Mutations in a minibinder against a BlaI/MecI/CopY family regulator

The surface covered by the binder took in the target's N-terminal tail, a strand with its neighbouring loops, and the helix that follows that strand. It was basic at the tail, largely hydrophobic around the end of the strand, and acidic at the start of the helix. The target was a BlaI/MecI/CopY family transcriptional regulator from Clostridium sp. 'deep sea'. All structures and outcomes described here are predictions from a structural model and have not been verified by experiment.

Target sequence: MNKRLSDAELDIMLAVWSSDQPVSASTILAELKGKREWALSALMTALSRLIKKGFLRCEKQGRNNLYYFIVDEDEYKQAEGKSILERLYGNSFKNLAVALYNSKAISEKDIAELKSIIEDIKE

Starting binder sequence (63 residues): MSERERLEKLADKLEKENDKAAKEYYEAKQNGASEEEIAEKKREFKKAAGAWLRQSFKVEDAQ

The predicted pose of the binder on its target:
């Protein structure tokens, strides 16, 4: 089973990670409203897939399903970021930064902020 | 045993360890454990999740 999240699955996990645990499906649906149109049944199906992938656990409370994340947001971002850097950029942060700058995904201001962060690390 | 099979077995082990670490973290929060104990369980959970994810990506990439 593919452990990398699809766009739809990532949107769901971002909603889960931004919510207090445990989180109900209705809360998740409300968090998604501004990003993507979801029928509740479609969301429930996607949540079931995320459980099978090992990203969520579900517990029943009365008639409600309550969800807990099994994968922490920071850890997912770190693993995915490292994977992208390895797979597409040959482990070269320079190549990634140049690609993002040339595509206008990051600005000269973003580059200046990176320079400041790097200076702080060098101490 | 093939390299892919070795990678998959390790991923399964790490998944179980992550499931356990997550359960312990959530139980500590639910049971009102000290902030220090909750923080320790959170660190263990984050470490287990990271290990499982890195191994899971290796399995996918070996295909």

The binder presented two helices. The first lay along target Tyr68 to Ile70, and the second ran past target Val71 and the adjoining helix to reach Lys3 and Arg4 in the tail. All mutations were in the binder. Each variant was made from, and compared with, the working design, meaning the best design up to that point.

Following D19L+K46V, predicted binding to the target was greatly reduced. Binder Asp19, on the first helix, had only grazed target Ile70, whereas Lys46, on the second, had formed salt bridges with target Asp72 and Asp74 and rested against Glu75. The variant could not be placed reliably on the target. Losing a positive charge opposite this acidic patch was a likely cause, although the two mutations were not tested separately. Both were dropped.

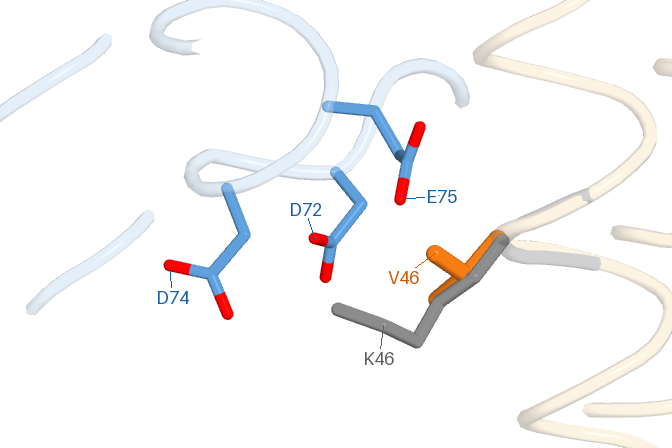
K46V, laid onto the earlier design's pose beside target Asp72, Asp74 and Glu75, with the old side chain in gray, the new one in orange and target residues in blue. Dashes in these pictures mark polar contacts in a single prediction; the discussion ignores those that don't recur across predictions.

With E60D+D61A in place, the binder was predicted to bind worse. Binder Glu60 had touched target Asn2, hydrogen-bonded to the backbone of Lys3 and paired with Arg4, while binder Asp61 had paired with target Arg4 and Arg87. The shorter Asp60 only brushed the tail, and Ala61 made no lasting contact. Reach and negative charge may both have mattered at this end of the second helix. The starting sequence remained the working design.

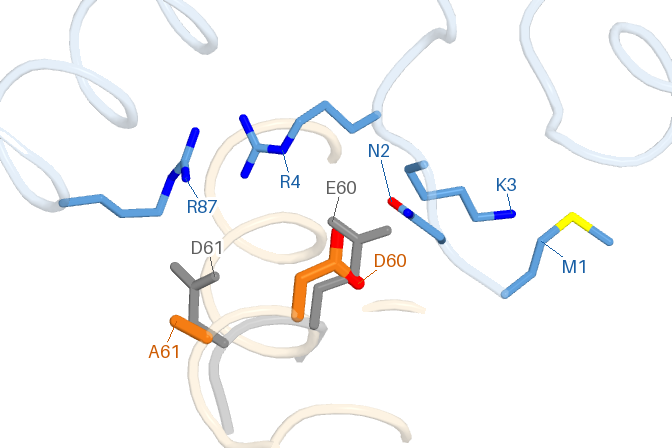
E60D+D61A, with target Met1, Asn2, Lys3, Arg4 and Arg87.

When N18Y was made, the binder was expected to bind far worse. Binder Asn18 had made a hydrogen bond to the backbone of target Ile70, and with tyrosine there the model found no dependable arrangement of the complex. A bulky, rigid ring probably did not fit so close to the target's main chain. The mutation was discarded.

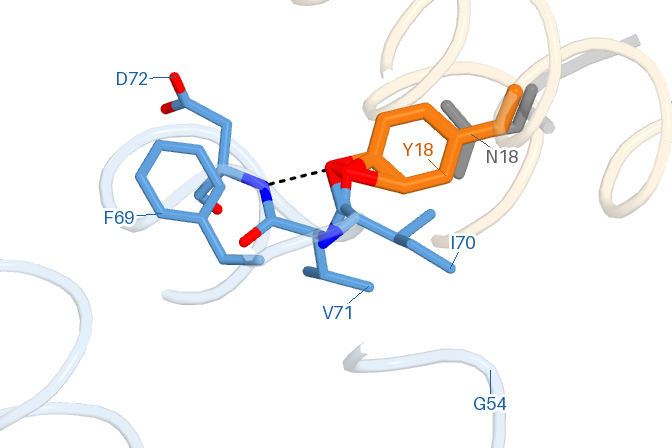
N18Y, with target Gly54 and Phe69 to Asp72.

The model suggested that A49S left affinity higher than before. Binder Ala49, on the second helix, had rested against target Glu75. Serine kept that contact and added a hydrogen bond to the backbone of target Asp72, and nearby binder Phe45 picked up a contact with target Val71. The hydroxyl appeared to give a backbone polar group a partner while adding very little bulk. A49S entered the working design.

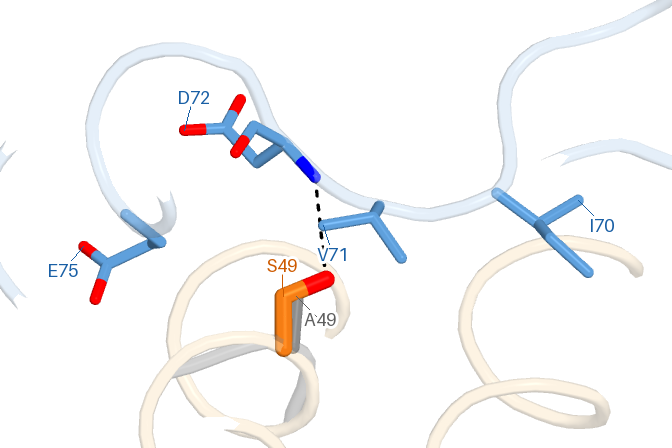
A49S, with target Ile70, Val71, Asp72 and Glu75.

Following F57M, computed binding fell sharply. Binder Phe57 had spanned Lys3 and Arg4 of the target's tail and Ala79 and Ser83 of its helix, whereas methionine reached only Arg4 and Ala79. Binder Arg54 gained a salt bridge to target Glu75, but binder Phe45 and Ser49 lost their packing against target Val71 and Glu75, respectively. A broad, flat ring seemed to fill the space between tail and helix better than a thin, flexible chain, and Phe57 was retained.

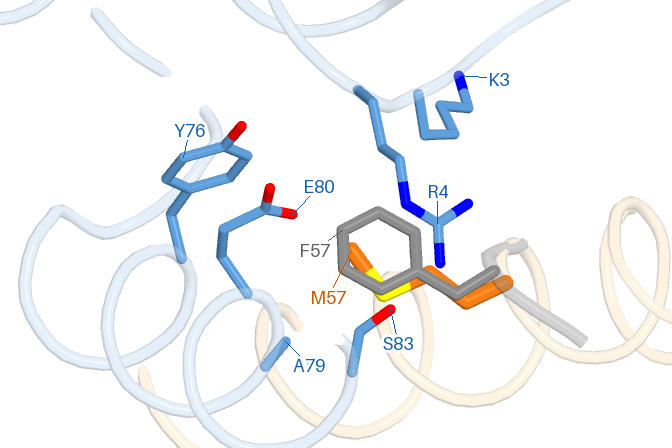
F57M, with target Lys3, Arg4, Tyr76, Ala79, Glu80 and Ser83.

With Y26H in place, the modelled binder plausibly bound the target better. Binder Tyr26 had lain against target Gln21 and Tyr68 and hydrogen-bonded to the backbone of Phe69. Histidine preserved all of this and also packed against Phe69. Binder Tyr25 gained contact with target Phe69, as did binder Ser49 with target Asp72, while binder Trp52 lost touch with target Gly54. The smaller ring may have let the first helix settle closer to the strand without giving up the hydrogen bond. Y26H was carried forward alongside A49S.

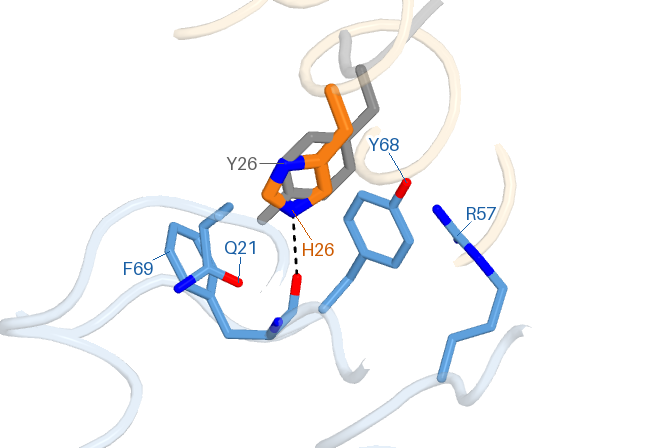
Y26H, with target Gln21, Arg57, Tyr68 and Phe69.

When L53K was made, the prediction was for much weaker binding. Binder Leu53 had occupied the middle of the interface, among target Val71, Glu75, Tyr76 and Ala79. Lysine kept only Val71 and Tyr76 and formed no salt bridge with Glu75. Next to it, binder Trp52 traded target Lys3 and Phe55 for Gly54. The likely cost was placing a charge where a branched hydrocarbon had fitted a mostly nonpolar surface. Leu53 stayed.

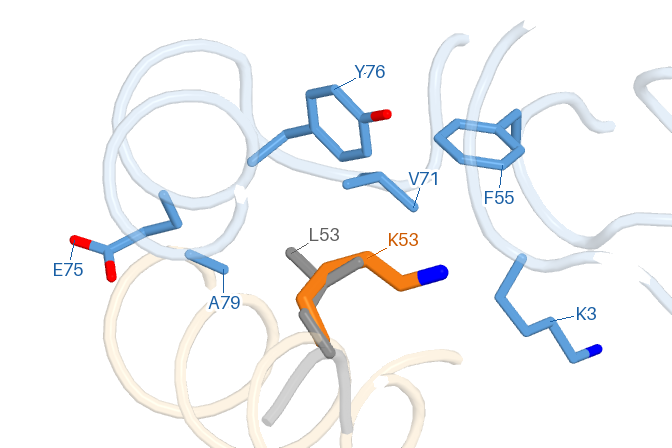
L53K, with target Lys3, Phe55, Val71, Glu75, Tyr76 and Ala79.

The model suggested that E15M left affinity about where it was. Binder Glu15 had made only glancing contact with target Lys3, Lys53 and Gly54, and methionine did much the same while also skimming Lys52. Neither side chain was firmly engaged at this edge of the interface, which may explain why swapping a charge for a nonpolar chain mattered so little. The working design was unchanged.

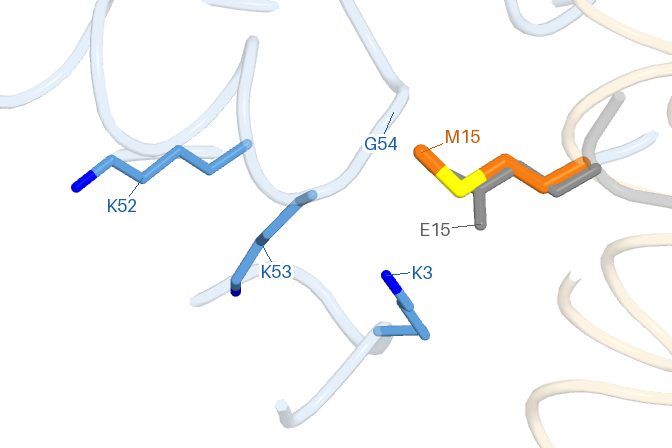
E15M, with target Lys3, Lys52, Lys53 and Gly54.

Following E15L+Y25P, predicted binding was much reduced. Binder Leu15, as loosely engaged as the glutamate before it, just grazed target Gly54. Pro25 lost the contact that Tyr25 had made with target Phe69, and neighbouring binder His26 lost its backbone hydrogen bond and its packing against target Gln21 and Phe69. Binder Trp52 regained target Gly54. Proline cannot donate a helical backbone hydrogen bond, so distortion of the first helix was a reasonable explanation, though the pair did not isolate it. Neither mutation was kept.

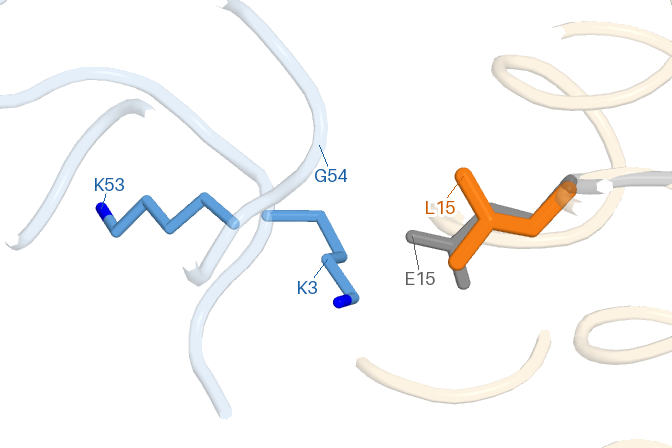
E15L, with target Lys3, Lys53 and Gly54.

With S56W in place, the binder was computed to bind far worse. Tryptophan touched target Lys3, as binder Ser56 had, and found no further partner. Adjacent binder Phe57 lost Lys3 and gained target Glu80. The large indole may have crowded the tail away from Phe57, although these modest contact changes did not fully account for so large a loss. Ser56 was retained.

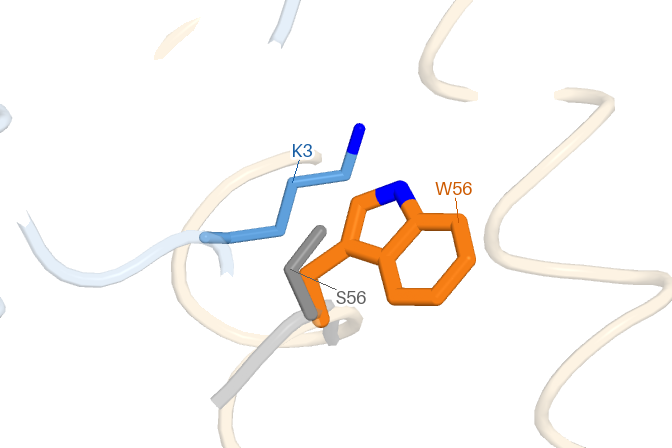
S56W, with target Lys3.

When F45L+W52F was made, the binder was expected to bind better. Binder Phe45 had covered target Phe69 to Asp72, a stretch that leucine only skimmed. Binder Phe52 kept the tryptophan's contacts with target Lys3 and Val71 but not Phe55. Elsewhere, binder Glu15 gained a salt bridge to target Lys3, and binder Ser49 came against target Val71. Since both mutated positions lost contacts, their own interactions did not explain the gain. Trimming two large side chains may have let the helices seat better, but neither could be credited alone. Both joined the working design.

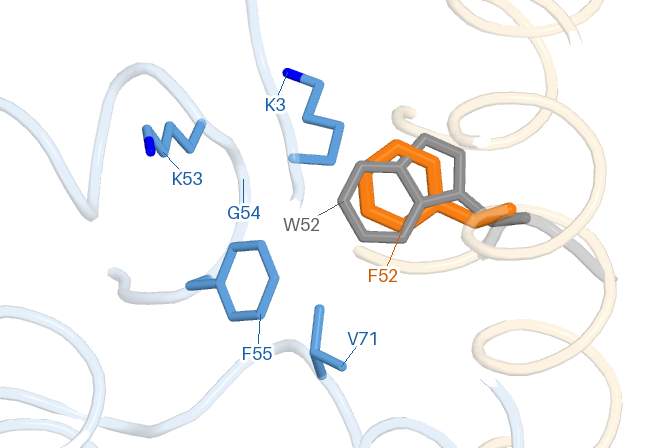
W52F, with target Lys3, Lys53, Gly54, Phe55 and Val71.

The model suggested that E15Y+D19Y left affinity roughly unchanged. Binder Tyr15 gave up the salt bridge to target Lys3 and lay against Gly54, while binder Tyr19 packed against target Arg57 and Ile70, which the aspartate had scarcely reached. The new packing may have offset the lost charge pair, or neither may have counted for much. The variant was not adopted.

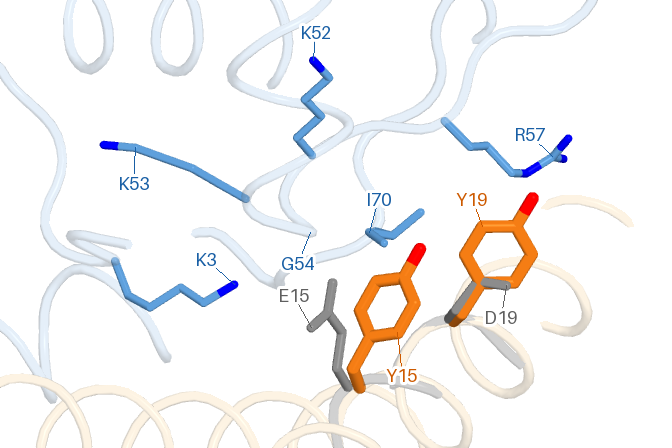
E15Y+D19Y, with target Lys3, Lys52, Lys53, Gly54, Arg57 and Ile70.

Following E15Q, computed binding was essentially unaltered. Binder Gln15 replaced the salt bridge to target Lys3 with a hydrogen bond to the same residue. Exposed salt bridges often contribute little because water competes for both partners, and the charge here seemed dispensable. The working design kept Glu15.

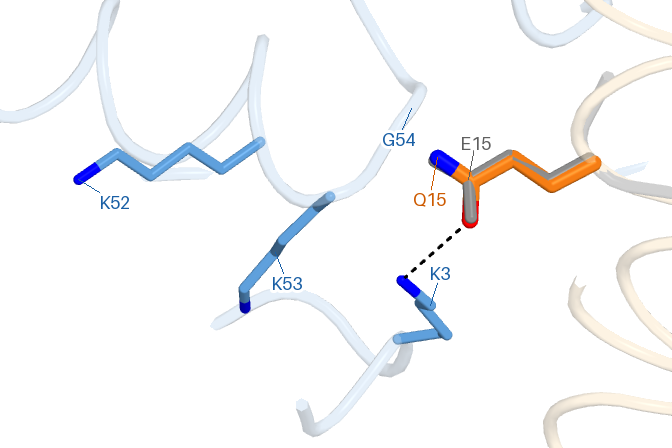
E15Q, with target Lys3, Lys52, Lys53 and Gly54.

With A22W+F57M in place, the binder was predicted to bind much less well. Binder Ala22 had sat directly against target Ile70, and Phe57 had bridged the target's tail and helix. No trustworthy complex emerged, so the new contacts could not be read. F57M alone had already been costly in an earlier design. Tryptophan may also have been too large for the space against Ile70, but its share was unknown. Both mutations were dropped.

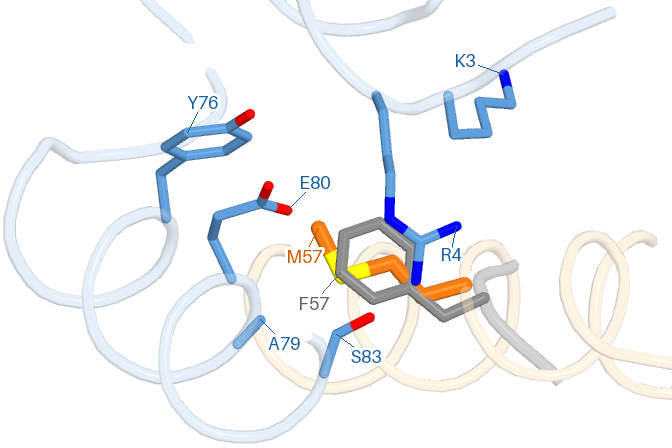
F57M, with target Lys3 and Arg4 in the tail and Tyr76, Ala79, Glu80 and Ser83 in the helix.

When H26L was made, the binder was expected to bind worse. Leucine still touched target Gln21 and Tyr68 but lost the histidine's packing against Phe69 and its hydrogen bond to that residue's backbone. Binder Gln30 lost its hold on target Tyr68, binder Asn18 exchanged its hydrogen bond to target Ile70 for simple packing, and binder Asp19 gained a salt bridge to target Arg57. Tyrosine and histidine could both hydrogen-bond to the strand, so leucine's lack of a polar group was a likely cause. His26 stayed.

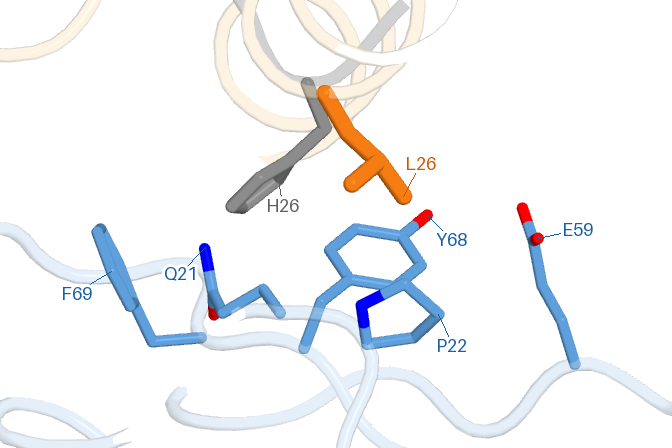
H26L, with target Gln21, Pro22, Glu59, Tyr68 and Phe69.

The model suggested that K42W+L53W left affinity far lower than before. Binder Lys42 had formed a salt bridge with target Asp72, and Leu53 had fitted among target Val71, Glu75, Tyr76 and Ala79. The variant's position on the target was too uncertain to assign contacts. Overfilling the central site and removing a charge from beside the acidic patch were both possible causes, and neither mutation was kept.

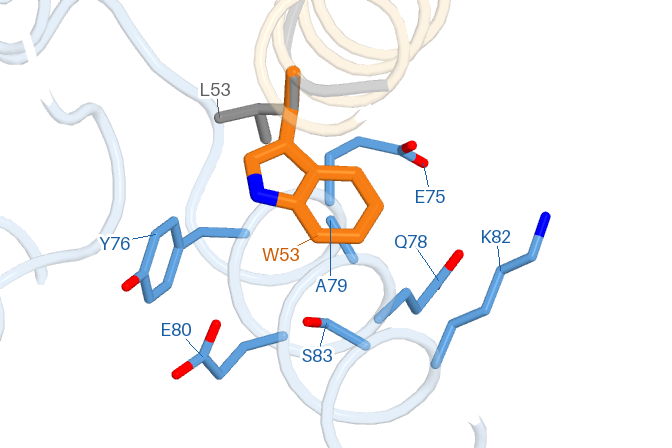
L53W, laid onto the earlier design's pose beside target Glu75, Tyr76, Gln78, Ala79, Glu80, Lys82 and Ser83.

Following N18L, predicted binding was about the same. Binder Leu18 packed against target Ile70 in place of the asparagine's backbone hydrogen bond. Binder Glu15 and Lys46 lost their salt bridges to target Lys3 and Asp72, respectively, and binder Ser49 lost contact with target Val71. The hydrogen bond therefore appeared replaceable, which pointed to size or shape as the trouble with N18Y. The working design kept Asn18.

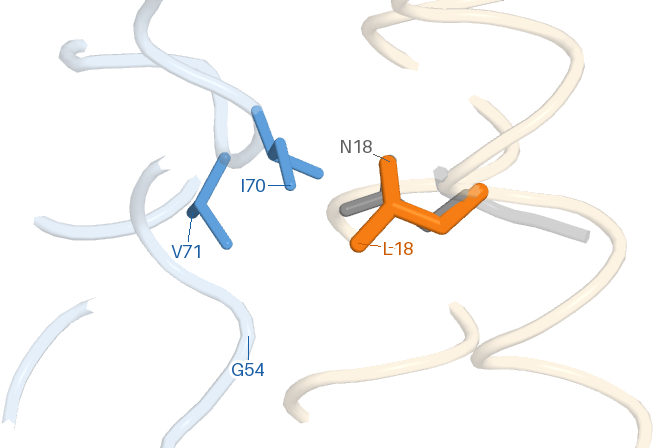
N18L, with target Gly54, Ile70 and Val71.

The best design overall carried Y26H+F45L+A49S+W52F. It was predicted to bind far better than the starting design, and its interface was modelled with confidence.

Final binder sequence: MSERERLEKLADKLEKENDKAAKEYHEAKQNGASEEEIAEKKRELKKASGAFLRQSFKVEDAQ

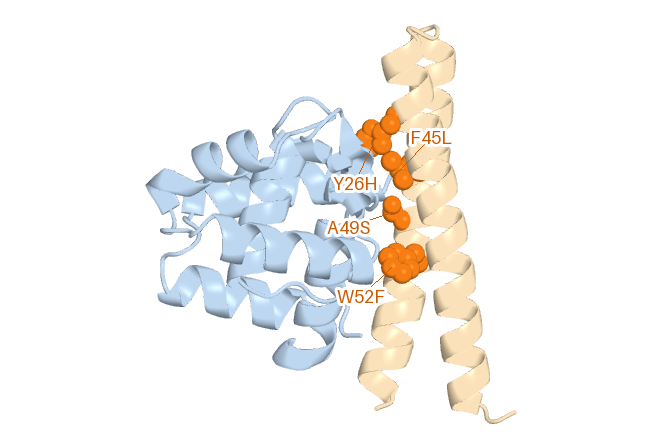
The whole final complex, with the target in pale blue, the binder in pale orange and the side chains changed by Y26H+F45L+A49S+W52F as orange spheres.

The predictions favored a binder anchored by two hydrophobic side chains on its second helix: a medium-sized aliphatic one, Leu53, against target Val71, Tyr76 and Ala79, and an aromatic one, Phe57, between the target's tail and helix. Around these they favored compact polar groups that reached the target's backbone, namely binder His26 at target Phe69 and binder Ser49 at target Asp72. The smaller pair of Leu45 and Phe52 was preferred, though it was tested only as a pair. Variants with paired mutations also supported keeping charges complementary, with binder Lys42 and Lys46 facing the acidic patch around target Asp72, and binder Glu60 and Asp61 facing target Arg4. Binder position 15 tolerated several kinds of side chain, and position 18 accepted asparagine or leucine.

The predictions disfavored large rings at binder positions 18 and 56, and possibly at 22 and 53. They also went against lysine at 53, methionine at 57, a side chain unable to hydrogen-bond at 26 and, probably, proline within the first helix. Across these variants, a close fit appeared to serve this target better than added bulk.